# Reshaping a nanobody against a barstar family protein

The target is a barstar family protein from Gammaproteobacteria: MTMKSFFVRLDPLISSADEFLKSMYYLLWFPGYFGFNWNSLYDCLRDFEWISYTKIVIEHDSLPNIPDFELKIYLEILRDAVIDWEKDESHQLEVVFYEKNRMRIYNILMRD

The starting nanobody, numbered sequentially, is: QVQLQESGGGLVQAGGSLRLSCTTSGFTFGLLDMSWFRQAPGEEREFVGAIRWDGSSTYYADSVKGRFTISRDNAKNTFYLQMNSLKTEDTAVYYCAAKDVFRSGLRREEAYNYWGQGTQVTVSS

Backbone model:
Amino acid sequence: MTMKSFFVRLDPLISSADEFLKSMYYLLWFPGYFGFNWNSLYDCLRDFEWISYTKIVIEHDSLPNIPDFELKIYLEILRDAVIDWEKDESHQLEVVFYEKNRMRIYNILMRD
Amino acid sequence: QVQLQESGGGLVQAGGSLRLSCTTSGFTFGLLDMSWFRQAPGEEREFVGAIRWDGSSTYYADSVKGRFTISRDNAKNTFYLQMNSLKTEDTAVYYCAAKDVFRSGLRREEAYNYWGQGTQVTVSS
């Protein structure tokens, strides 16, 4: 039995946090109350009530070219959202990064 | 490249104990959720247990609850399976597996993209 997926791909040429948040807004159909900040992204990624598909897939060809501290915030938001959706059967969140980005993601997340 | 290596397998009598270790290389442990799977001859590989990247939560198959304990030491990049009260039906090749924290499905082997070669555990009566 095949599960239908809501699939989005982030533009690899994004170069600012503002541009990135706008891209997420349009790609994921965020509601009009989206605040275009990291806190609002956190909330919207845990809601998805406006998306009727069970499975949501966010694919990254490359990481956005935004400052490391904001990229860390984004990656942590995604990690935690995947965990939170595992507890809720209404949706499943999958986040995809390519192997070429794995070390960059590691370096960002592990810089404490 | 993430690489996993199991150790600590062997022959043990029923009722005994054994501690498996899994060491990682390539990058640090802190980006990984870790799991043990096992496969008996002629059987499908089955979930044994898992631990979240930060050690905050552990999960176990019903067949091993109360007997097996999973832990991790992120400073040593090491993941452990303590097996107590072993039974002959625990005889299997035990695999250490890792998935990055962005992949969903802590209990599903399809979510795990890094695997060790396996270590044999044999429980004799």

All structures and binding changes here come from a computer's predictions about each mutant, not from measurements.

## 1. S104K/Y114W

In the binder's CDR3 loop, S104 brushes target V82, E86, L93 and E94, while Y114 hydrogen-bonds to target R102. Predicted affinity is far lower than for the starting design, which remains the reference. The mutant cannot be placed reliably. Lysine may be too long for its niche, or tryptophan may disturb the contact with R102.

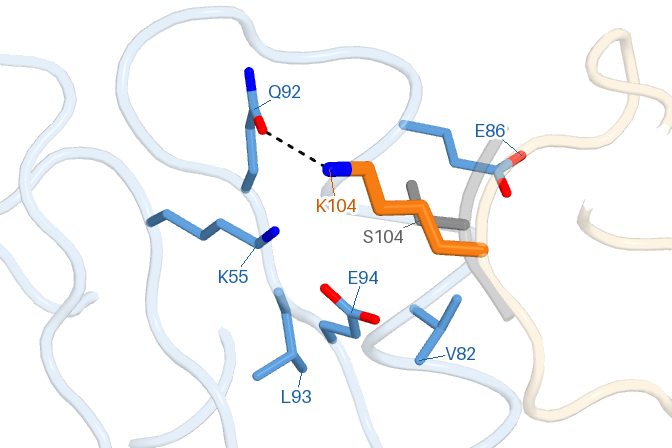
S104K near target V82, E86, L93 and E94, with the old side chain gray, the new one orange and target residues blue. Here and below, any dashes link polar atoms that lie close in one sampled model; some don't hold up in repeat predictions, and the text doesn't count them.

## 2. F27E/T28E

In CDR1, F27 rests against target M103 and T28 grazes target Y106. Predicted affinity is essentially unchanged, so neither replacement is kept. E27 still meets M103, while E28 contacts M103 and Y106 and forms a salt bridge with target R102. Binder Y114 adds a hydrogen bond to target E99. The cost of pulling charged groups out of water may offset these additions.

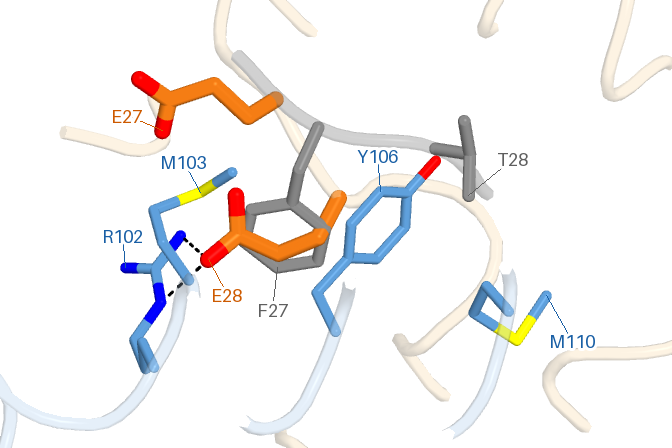
F27E/T28E beside target R102, M103 and Y106.

## 3. F27N/F102M

Binder F27 leans on target M103, and F102 in CDR3 sits among target L75, L78, R79, V95, F97, I105 and L109. The result is a large predicted loss, with no dependable bound structure. Flexible methionine may fill this mostly hydrophobic pocket less well than a ring, though F27N could contribute.

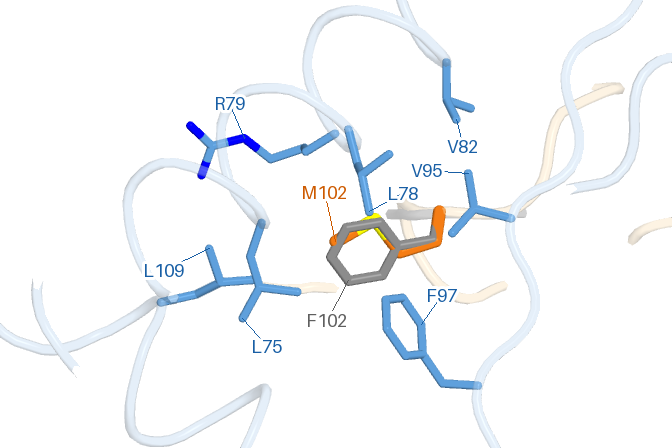
F102M among target L75, L78, R79, V95 and F97.

## 4. F27L/L31K

Both CDR1 positions face a target helix, with F27 on its M103 and L31 on its I105, Y106 and L109. Predicted affinity falls sharply, and the binder's position becomes uncertain. A charge against that hydrophobic surface is a plausible cause, although F27L is not tested separately.

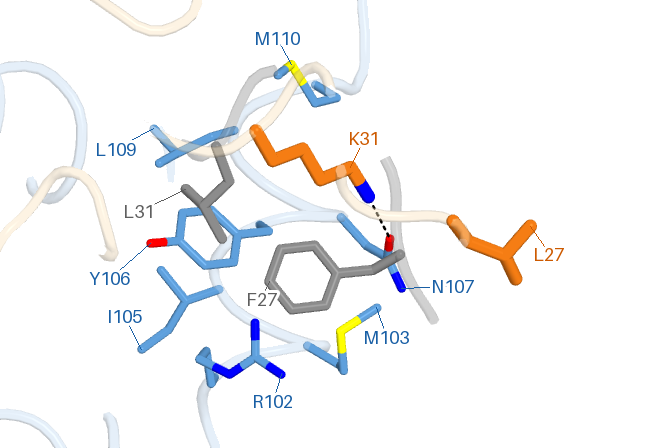
F27L/L31K along target M103, I105, Y106 and L109.

## 5. F102L/G105R

Binder F102 occupies the hydrophobic pocket, and the backbone of nearby G105 hydrogen-bonds to target E86. This pair brings a steep predicted loss and no trustworthy contacts to inspect. Leucine may underfill the pocket, while arginine may obstruct a loop shape that glycine allows.

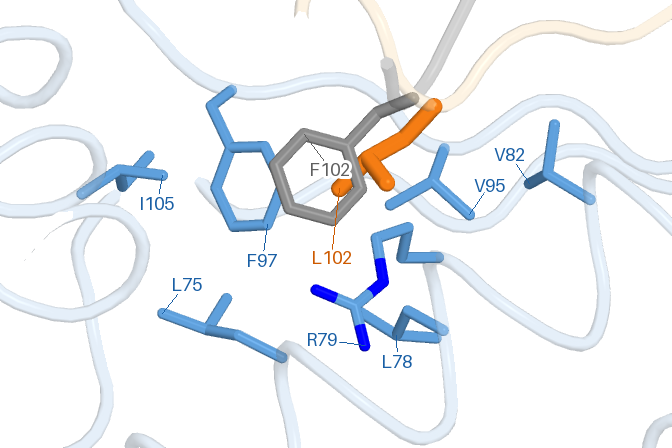
F102L surrounded by target L75, L78, V95, F97 and I105.

## 6. V101I/S104G

In CDR3, V101 lies against target R79, while S104 skims target V82, E86, L93 and E94. Predicted affinity is higher, and this mutant becomes the reference.

I101 stays on R79, and G104 makes only light contact. Binder R103 now reaches target E94, W53 reaches target I83, and T28 replaces Y114 in hydrogen-bonding to target R102. Binder F102 loses target L75. Glycine may let the loop settle differently, or isoleucine may cover R79 better, but their effects cannot be separated.

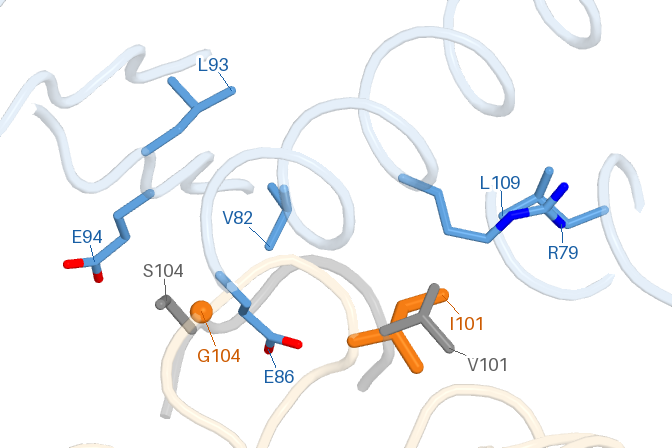
V101I/S104G near target R79, V82, E86 and L93.

## 7. G30I/F102W

G30 in CDR1 only brushes target Y106 and M110. Binder F102 contacts target L78, R79, V95, F97 and I105, with a hydrogen bond between its backbone and that of V95. The pair gives a predicted gain, and both replacements join the reference.

W102 keeps that bond and reaches target L75 and L109 while giving up I105. I30 nestles against target R102, M103 and Y106, and its backbone bonds to R102 as binder T28 lets go. Binder W53 shifts from target R79 and I83 to Y106. A fuller pocket, better coverage of the helix or both could explain the gain.

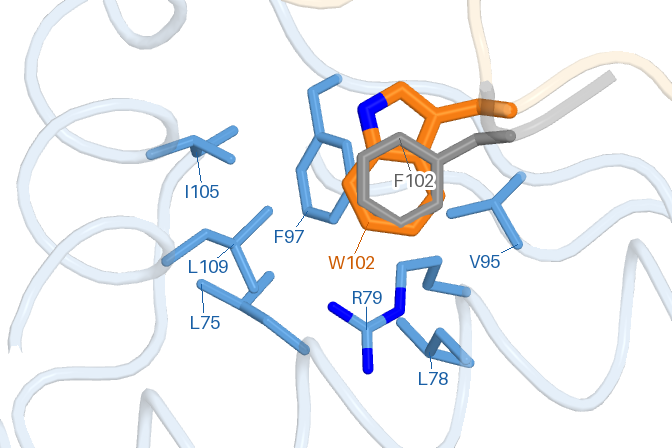
F102W amid target L75, L78, R79, V95, F97 and L109.

## 8. L31N/R103Y

Binder L31 now touches target R102, I105 and Y106, and R103 in CDR3 forms a salt bridge with target E94. Predicted affinity is much lower. N31 hydrogen-bonds to the backbone of R102 but loses I105, while Y103 touches E94 without pairing charges. The new polar bond probably cannot make up for what is lost.

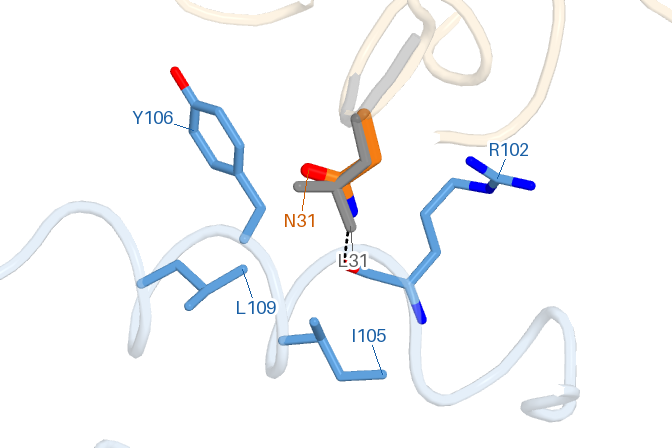
L31N facing target R102, I105 and Y106.

## 9. I30S/W102F

Binder I30 covers target R102, M103 and Y106, while W102 fills the pocket. Shrinking both produces a predicted loss. S30 touches target Y106 and M110 but lacks the backbone bond to R102, and F102 falls short of target L75. This supports larger hydrophobic side chains here, without showing which position matters more.

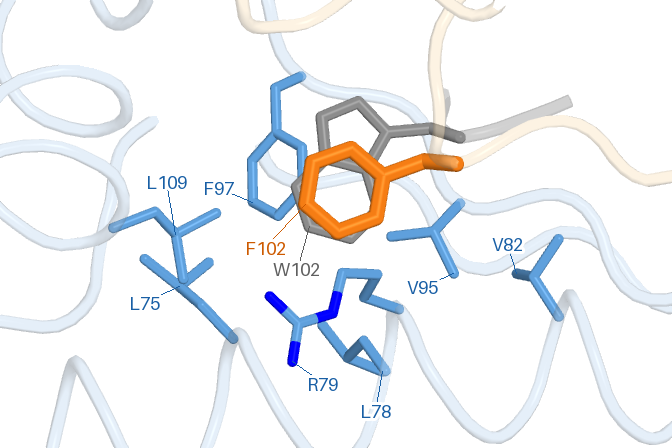
W102F among target L75, L78, V95, F97 and L109.

## 10. L31T/G104S

Binder L31 sits on target R102, I105 and Y106, and G104 grazes target V82, E86 and L93. A large predicted loss follows, despite new hydrogen bonds from T31 to R102 and from S104 to the L93 backbone. The I105 contact disappears, as does binder I30's bond to R102. Those losses may outweigh the additions, or serine may constrain CDR3.

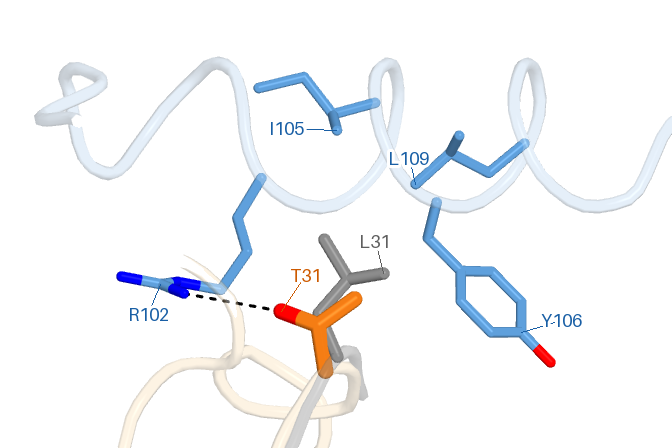
L31T beside target R102, I105 and Y106.

## 11. T28W/L106K

Binder T28 has no lasting target contact, while L106 in CDR3 bonds through its backbone to target E86. Predicted affinity drops steeply. W28 meets target E99 and R102, and K106 forms a salt bridge with target E89. However, binder positions 105 and 106 both lose their backbone bonds to E86, which now pairs with binder K99 but lies near the like charge of binder D33. That rearrangement may be a poor trade.

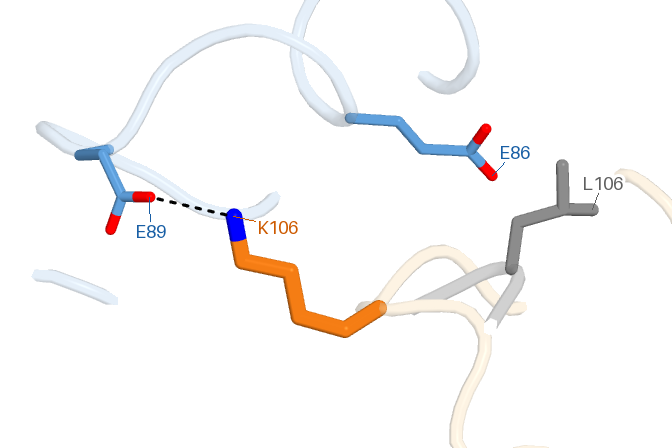
L106K near target E86 and E89, with the old binder overlaid on the new pose.

## 12. L31Y/W102V

Binder L31 contacts target R102, I105 and Y106, and W102 occupies the neighboring pocket. Predicted affinity is far below the reference, and no reliable binding arrangement emerges. Valine probably leaves much of the pocket empty, while tyrosine may crowd the helix.

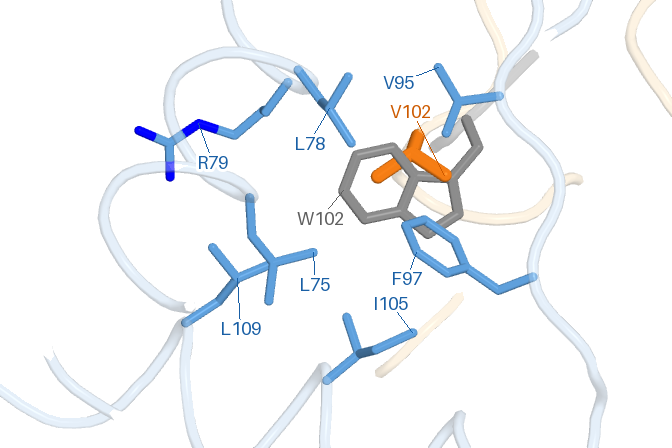
W102V amid target L75, L78, V95, F97 and L109.

## 13. L31I/R103G

Binder L31 rests on target R102, I105 and Y106, while binder R103 pairs with target E94. The predicted loss is large. I31 touches Y106 and L109 instead, and G103 cannot form a salt bridge. Binder I30 also loses its bond to target R102, and binder R52 its bridge to target E86. Leucine's exact shape may matter, but removing arginine could equally be responsible.

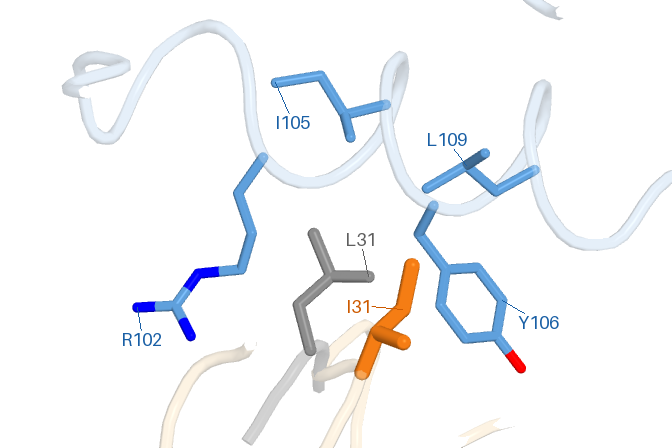
L31I against target R102, I105, Y106 and L109.

## 14. R52K/G105A

R52 in CDR2 lies on target I83 and forms a salt bridge with target E86, which also bonds to binder G105's backbone. Predicted affinity comes out much lower. K52 makes no lasting contact, and A105 only grazes E86. Lysine may lack arginine's reach and bonding geometry, and even alanine's methyl group may displace the loop.

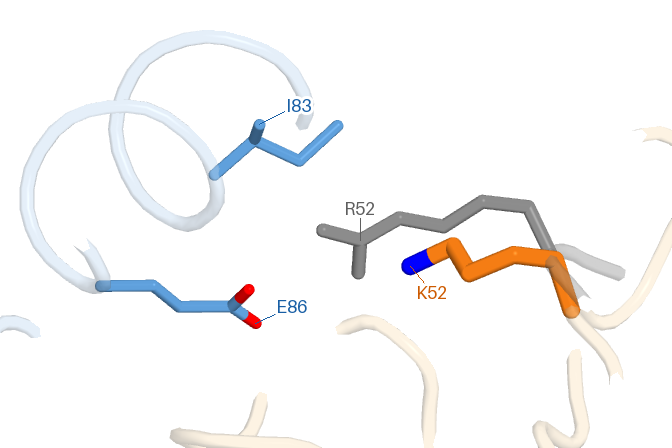
R52K beside target I83 and E86.

## 15. D100G/R108G

In CDR3, D100 forms a salt bridge with target R102, and R108 brushes target Q92. The mutant shows a heavy predicted loss. Neither glycine holds on to the target, and binder L106 loses its backbone bond to target E86. The missing charge pair and a floppier loop are both plausible causes.

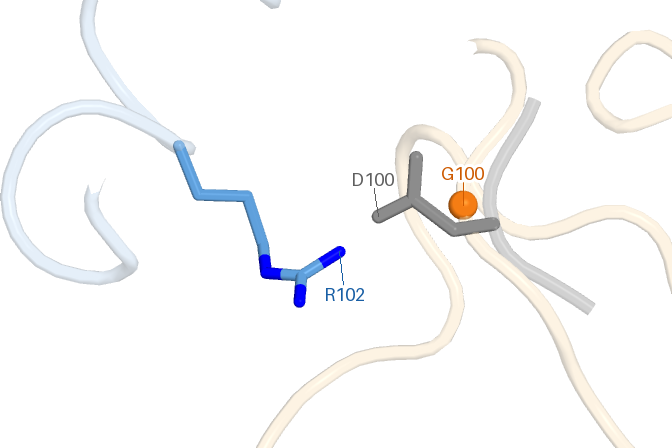
D100G opposite target R102.

## 16. L32Y/G104M

L32 in CDR1 lightly touches target R102, while binder G104 skims target V82, E86 and L93. Predicted affinity is far lower. The complex is too uncertain for contacts to explain why. As with lysine earlier, a long side chain may not fit at 104, though L32Y could also be at fault.

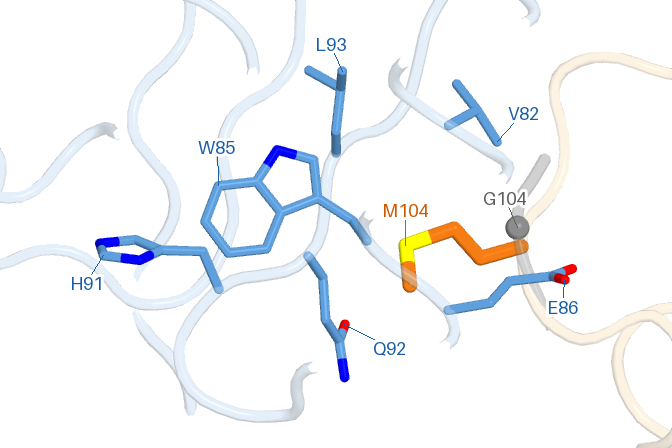
G104M near target V82, W85, E86 and L93.

## 17. R52F/W102A

Binder R52 engages target I83 and E86, and W102 spans the hydrophobic pocket. Replacing them brings a large predicted loss and leaves the binder's placement unresolved. Phenylalanine cannot form the salt bridge and alanine can hardly fill the pocket, so either could account for it.

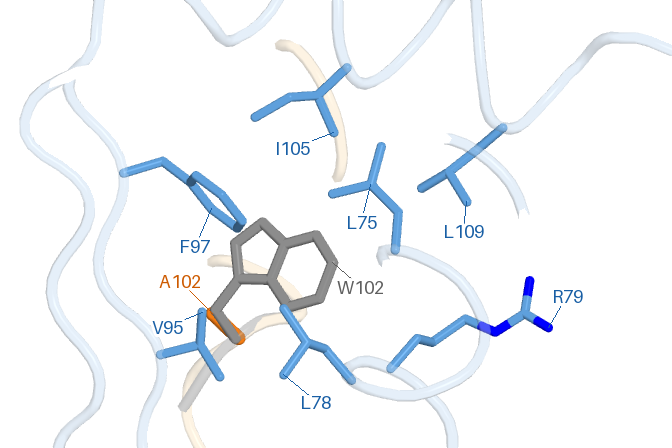
W102A among target L75, L78, V95 and F97, with the mutant overlaid on the reference pose.

## What this target wants from a binder

The best design carries G30I/V101I/F102W/S104G. Its predicted affinity is far higher than the starting nanobody's, and its interface is modelled with confidence.

Its sequence is: QVQLQESGGGLVQAGGSLRLSCTTSGFTFILLDMSWFRQAPGEEREFVGAIRWDGSSTYYADSVKGRFTISRDNAKNTFYLQMNSLKTEDTAVYYCAAKDIWRGGLRREEAYNYWGQGTQVTVSS

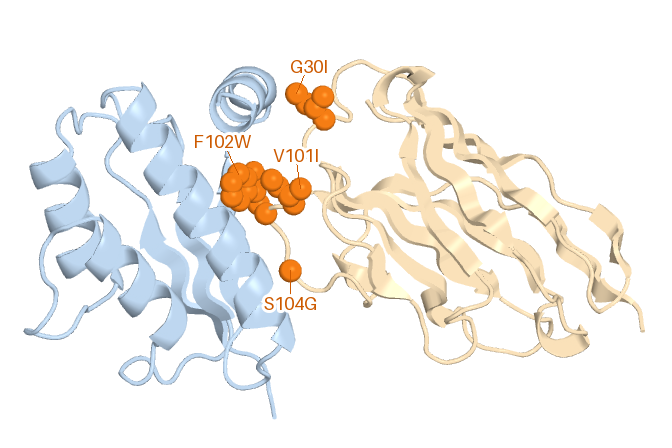
The final complex, with the target pale blue, the binder pale orange and the side chains changed by G30I/V101I/F102W/S104G as orange spheres.

Replacements come in pairs throughout, so preferences at single positions are inferences. The predictions favor a large aromatic at binder position 102, with tryptophan filling the pocket of target L75, L78, R79, V95, F97 and L109, and isoleucine beside it at 101. They also favor hydrophobic cover around target Y106 from binder I30, L31 and W53. Every mutant that replaces L31 has much lower predicted affinity.

Around this core, the favored design pairs binder R52 with target E86, binder D100 with target R102, and binder R103 with target E94. Glycines at binder 104 and 105 appear to suit a loop whose backbone bonds to E86 at 105 and 106.

The predictions argue against shrinking the aromatic anchor, putting polar groups at 31, adding bulk at 104 or 105, or giving up those salt bridges. New polar contacts bring no predicted gain when they come at the expense of these features.